User: The site on the flagellar protein FlgN from Pontibacter is mostly helical, with acidic and basic side chains crowded around a few nonpolar ones. How can a nanobody pair those charges and still find surface to pack against?

Target: MENLVEYLDESLVPLEEKTKTYLDVEHNIRLLEVELLSLQSIRPDFSPDSQDAEQSASAGNLSRKLNDKEKRLAELVEYYKALRQEVINMLPETNRLFELNLGYGPSMVGYFTIDPETHQPLPEPVLRIVH

Starting nanobody: QVQLAETGGGLVQPGGARTLSCAASESISKFIFMGWYRQAPGKPRELVAEIYLTGGTKYGDSLKGRFTISRDNAANTVNLQMNNLAPEDTALYYCNAELLLGSILHDYWGQGTQVTVSS

Predicted complex (target, then binder):
């Protein structure tokens, strides 16, 4: 194999694009989860002695920021589930890997209902993306 | 480059209504988050409404019930219907959209449209 441009089956371009979006959304879910954990760890540890309106206002602002990000995370997760189903629906067949160009170099995607090593039904089907 | 353009601002009587529109230079189906923010003089910018690709929405704490955000895919706009306007709603209203390019969310803002509520 020499000097080949990475040409994949053009009928798979919609699947390729959807899979890229799916992975990008997954990445942003992880980033938002880390951000939420970080914000929760810096929540002011006010002695309930409470002090003054400034501390209460600061705690209220943090609570609102957390709530807004939690809503965004929930919506992103729902979008991610929809994207997963779209990727599954675009696959030409189950229990087979298809080569895609998801960035630099080829990747593989497949939706499996059978364990390829044991040939037994999986407890739950799995969408596999291999780099 | 993504551009966002707000229209629909202006002078409104108390109790009145107004619809703001945000037109985008890209299909609005590409933006994971779109929404409206506002800023009154001397106050921080605050969330008015946000709409998601799922059709879900979120409103600022004191605004729910009076304001409605929606997508118009045919017009390629995100609209904010504002009802029962009061002087405290006077602000510069901004459209915001976030586009996912690769693994990075890119944040875009319009120039803003002024809504002034006065008798």
């Amino acid at each position: 194999m020499e000097n080949l441009v990475e040409y994949l089956d053009e009928s798979l371009v919609p699947l390729e694009e959807k899979t890229k979006t799916y992975l990008d959304v997954e990445h942003n879910i992880r980033l938002l989860e880390v951000e939420l954990l970080s914000l929760q760890s810096i929540r002011p540890d006010f002695s309930p002695d409470s002090q003054d309106a400034e501390q209460s206002a600061s705690a209220g602002n943090l609570s609102r920021k957390l709530n807004d990000k939690e809503k965004r995370l929930a919506e992103l997760v729902e979008y991610y589930k929809a994207l997963r189903q779209e990727v599954i629906n675009m696959l030409p067949e189950t229990n087979r890997l298809f080569e895609l160009n998801l960035g630099y170099g080829p990747s593989m995607v497949g939706y499996f209902t059978i364990d390829p090593e044991t040939h037994q039904p999986l407890p739950e089907p799995v969408l596999r993306i291999v780099h | 480059q993504v551009q966002l353009a707000e229209t629909g601002g202006g002078l409104v009587q108390p109790g009145g209504a107004r619809t703001l529109s945000c037109a985008a230079s890209e299909s609005i189906s590409k933006f994971i988050f779109m929404g409206w923010y506002r800023q009154a003089p001397g106050k921080p910018r605050e969330l008015v409404a946000e709409i998601y690709l799922t059709g879900g929405t979120k409103y600022g704490d004191s605004l729910k019930g009076r304001f409605t955000i929606s997508r118009d895919n045919a017009a390629n706009t995100v609209n904010l219907q504002m009802n029962n306007l009061a002087p405290e709603d006077t602000a510069l209203y901004y459209c915001n959209a976030e586009l996912l390019l690769g693994s990075i969310l890119h944040d875009y803002w319009g120039q803003g449209t002024q809504v002034t509520v006065s008798s």

Model: Each trial probes that with one swap in the template, the best binder so far. All structures and binding effects come from a computational model, not from measurement. Numbering is sequential along each chain, not an antibody scheme.

User: What does K to D at position 58 do?

Model: In CDR2, K58 forms a salt bridge with target D68, hydrogen-bonds to N67 and rests against K71. The swap brings a large predicted loss, with no reliable binding pose. Aspartate probably turns attraction to D68 into repulsion.

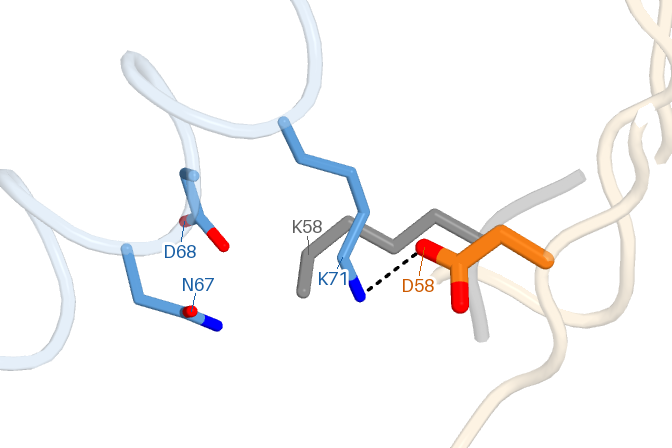
K to D at position 58, with the old side chain gray, the new one orange, and target N67, D68 and K71 blue. Only one of the repeated predictions is pictured each time, with dashes for its possible hydrogen bonds; the description keeps to bonds found in a majority of the models.

User: And L to Q at position 100?

Model: This CDR3 leucine lies against target D24 and V25. The predicted loss is large, and the binder's placement becomes uncertain. Polar glutamine may be costlier to bury here.

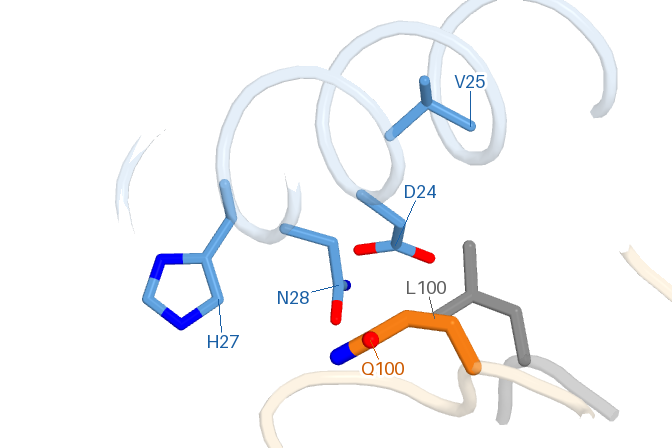
L to Q at position 100, overlaid on the template's pose, with target D24, V25, H27 and N28.

User: What about G to V at position 102?

Model: G102, in CDR3, only grazes target D24. Valine causes a large predicted loss and leaves no dependable pose. The loop may need glycine's small size or backbone freedom.

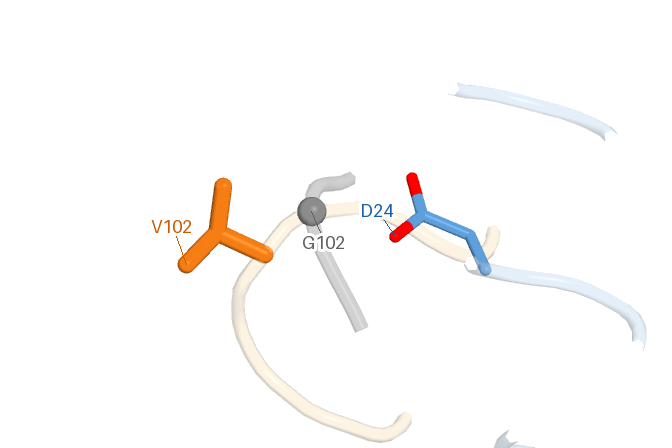
G to V at position 102, overlaid on the template's pose, with target D24.

User: How does T to H at position 54 fare?

Model: T54, in CDR2, hydrogen-bonds to target E75 and touches E78. A large loss is predicted, without a settled pose. The ring probably cannot reproduce the small hydroxyl's bond in that space.

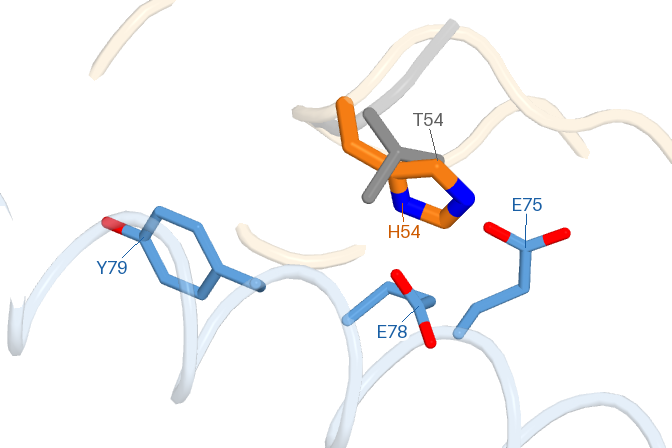
T to H at position 54, overlaid on the template's pose, with target E75, E78 and Y79.

User: And Y to W at position 52?

Model: This CDR2 tyrosine sits against target K71 and E75. The result is a large predicted loss, with no trustworthy pose. Tryptophan may be the wrong shape for this stretch of helix.

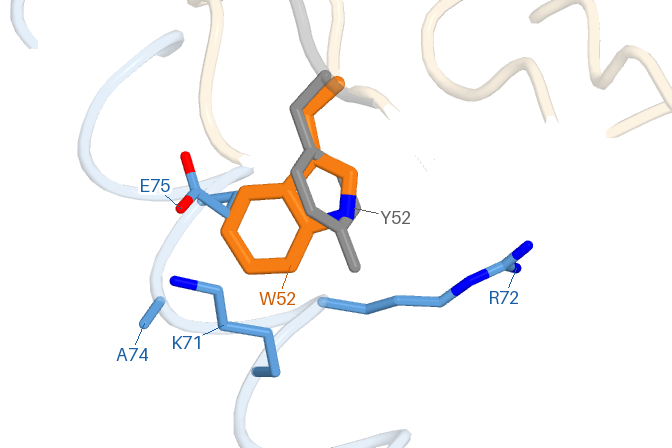
Y to W at position 52, overlaid on the template's pose, with target K71, R72, A74 and E75.

User: What about L to W at position 105?

Model: L105, in CDR3, just brushes target N28. The swap gives a large predicted loss, and no clear pose emerges. So light a contact explains little, though added bulk could disturb the loop.

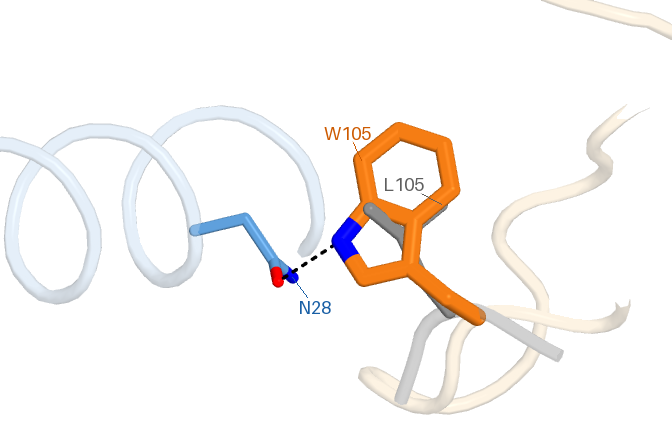
L to W at position 105, with target N28.

User: What happens with S to H at position 103?

Model: S103, in CDR3, touches target H27 and makes a backbone hydrogen bond with N28. This is a predicted gain, and the variant becomes the template. Histidine keeps the backbone bond, and both packs against and hydrogen-bonds to target D24 and Y104. Reaching these partners probably outweighs the contact that binder L100 loses with target V25.

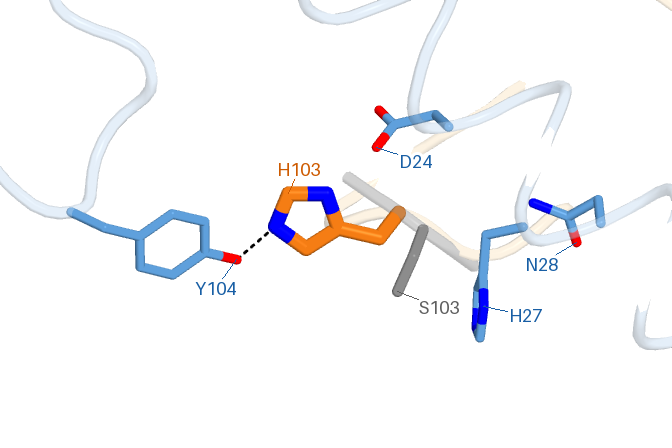
S to H at position 103, with target D24, H27, N28 and Y104.

User: And Y to H at position 52?

Model: The tyrosine's partners are target K71 and E75. Histidine produces a large predicted loss and an unresolved pose. As with tryptophan, simply having an aromatic ring seems insufficient.

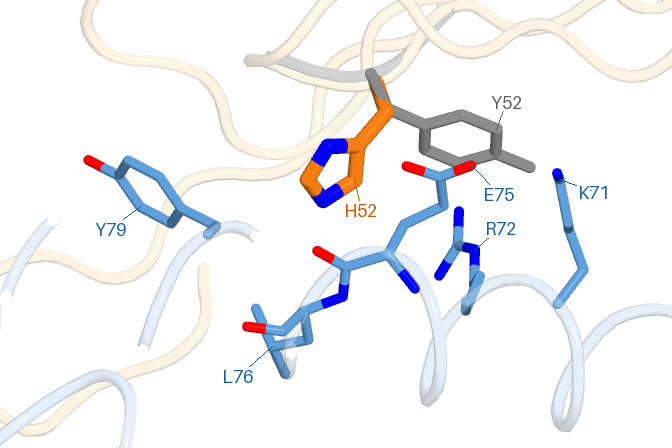
Y to H at position 52, overlaid on the template's pose, with target K71, R72, E75, L76 and Y79.

User: How about L to R at position 101?

Model: L101, in CDR3, has no consistent contact with the target. A gain is predicted, so R101 joins H103 in the template. Arginine finds no steady partner either, so contacts don't explain the result. It may suit an exposed position better than leucine.

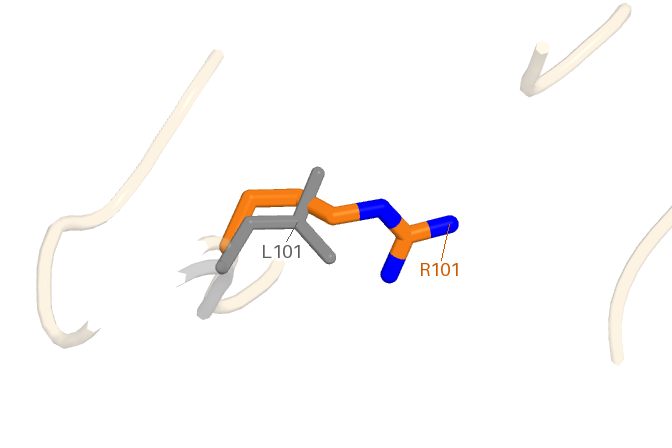
L to R at position 101, with no target residue near enough to draw.

User: What does L to G at position 53 do?

Model: L53, in CDR2, leans on target Y79. The predicted loss is large. Glycine hardly reaches Y79, and although binder T54 picks up packing, the hydrogen bonds from binder T54 and K58 to target E75 and N67 disappear. Binder E50 also comes near the like-charged target E75. The side chain probably holds CDR2 in register.

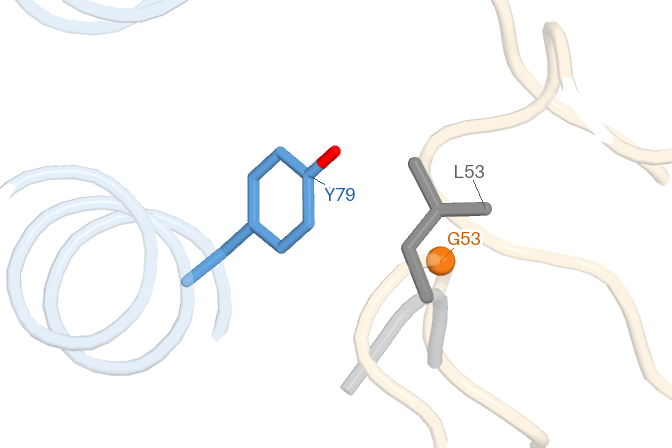
L to G at position 53, with the old binder overlaid on the new pose beside target Y79.

User: And L to W at position 105 on the current template?

Model: Here L105 packs against target N28 and shares a backbone hydrogen bond with it. Again a large loss is predicted. Tryptophan hydrogen-bonds to N28 and reaches target L76, and some packing appears elsewhere. However, binder H103 loses its backbone bond to N28, and binder K58 leaves target K71. The bulk plausibly shifts the binder off more useful contacts.

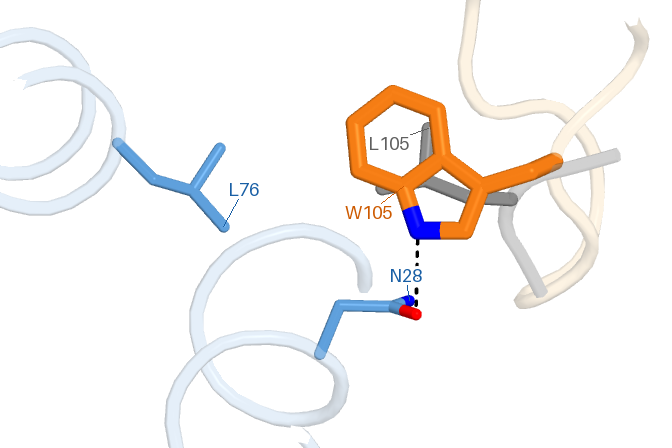
L to W at position 105, with target N28 and L76.

User: What about L to I at position 53?

Model: The leucine rests on target Y79. Isoleucine yields a predicted gain and enters the template. It keeps that contact, while binder Y52 adds packing with target R72, and binder T54 with Y79. Branching nearer the backbone may seat its neighbours better while preserving the bulk glycine lacks.

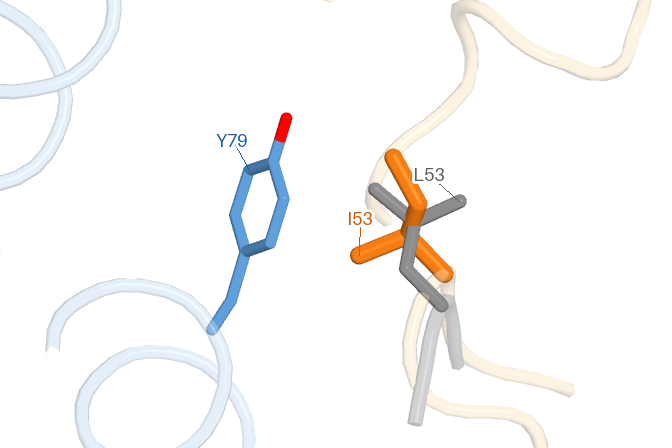
L to I at position 53, with target Y79.

User: How does Y to R at position 52 fare?

Model: Y52 now lies across target K71, R72 and E75. Arginine incurs a large predicted loss, and the binder cannot be placed reliably. Repulsion from K71 and R72 may outweigh any attraction to E75.

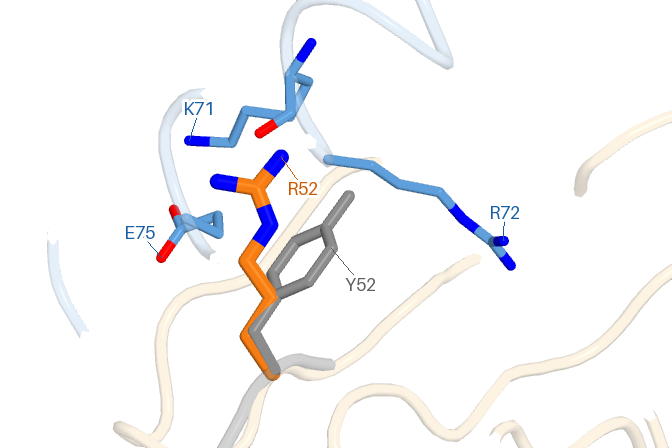
Y to R at position 52, overlaid on the template's pose, with target K71, R72 and E75.

User: And I to Y at position 104?

Model: Binder I104, in CDR3, skims target H27, N28 and L31. Predicted binding is essentially unchanged, so the template keeps isoleucine. Tyrosine does pack against H27 and L31, but that patch may be too peripheral to matter much.

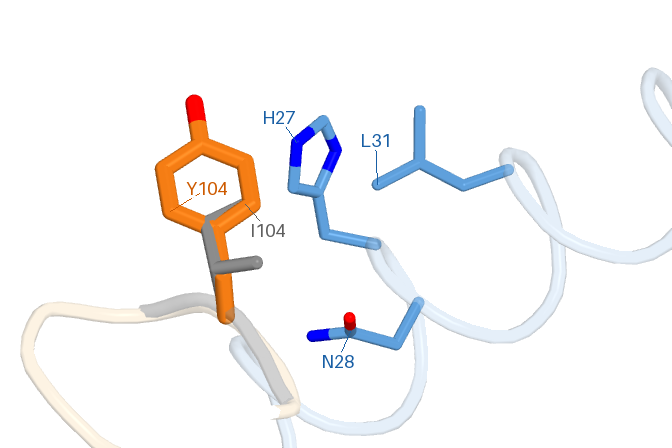
I to Y at binder position 104, with target H27, N28 and L31.

User: What happens with Y to S at position 52?

Model: The ring covers target K71, R72 and E75. Serine gives a predicted loss, though a milder one than the other swaps here, and tyrosine stays. Serine touches and hydrogen-bonds to E75, and binder F33 and L105 gain packing, but binder K58 loses its hydrogen bond to target N67 and its packing with D68. A small residue perhaps lets the interface adjust where ill-fitting larger ones do not, without replacing tyrosine's surface.

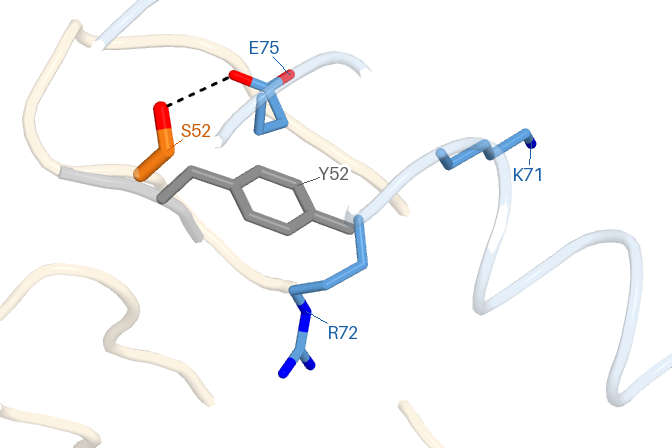
Y to S at position 52, with target K71, R72 and E75.

User: Which design comes out best, and what does this target want?

Model: The best carries L to I at position 53, L to R at position 101 and S to H at position 103. Together they give a large predicted gain over the start and a confidently modelled interface.

Final nanobody: QVQLAETGGGLVQPGGARTLSCAASESISKFIFMGWYRQAPGKPRELVAEIYITGGTKYGDSLKGRFTISRDNAANTVNLQMNNLAPEDTALYYCNAELLRGHILHDYWGQGTQVTVSS

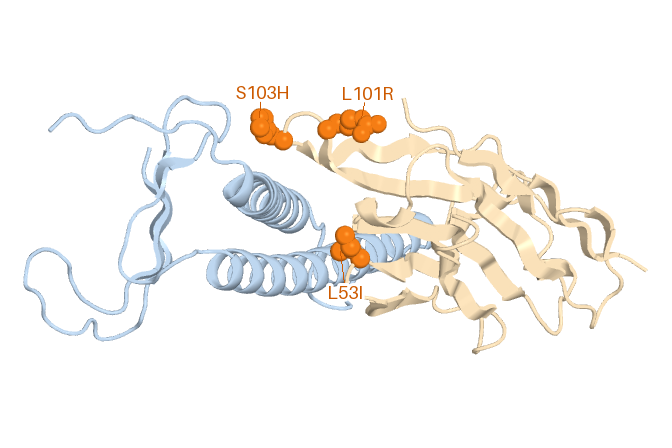
The final complex, with the target pale blue, the binder pale orange and side chains that differ from the start as orange spheres.

The predictions favor matched charges, notably binder K58 opposite target D68. Binder E50 and E98 form salt bridges with target R72, while binder F33 and I32 pack against R72 and Y79 respectively, though no trial tests these four. In CDR2, the preferred side chains are tyrosine at 52 across target K71, R72 and E75, isoleucine at 53 against Y79, and threonine at 54 bonding to E75.

In CDR3, the predictions favor leucines at 100 and 105, arginine at 101, glycine at 102, and histidine at 103 bridging target D24 and Y104. Binder position 104 accepts isoleucine or tyrosine. They disfavor reversing the charge at 58, replacing tyrosine at 52, removing the side chain at 53, putting a polar amide at 100, and adding bulk at 54, 102 or 105.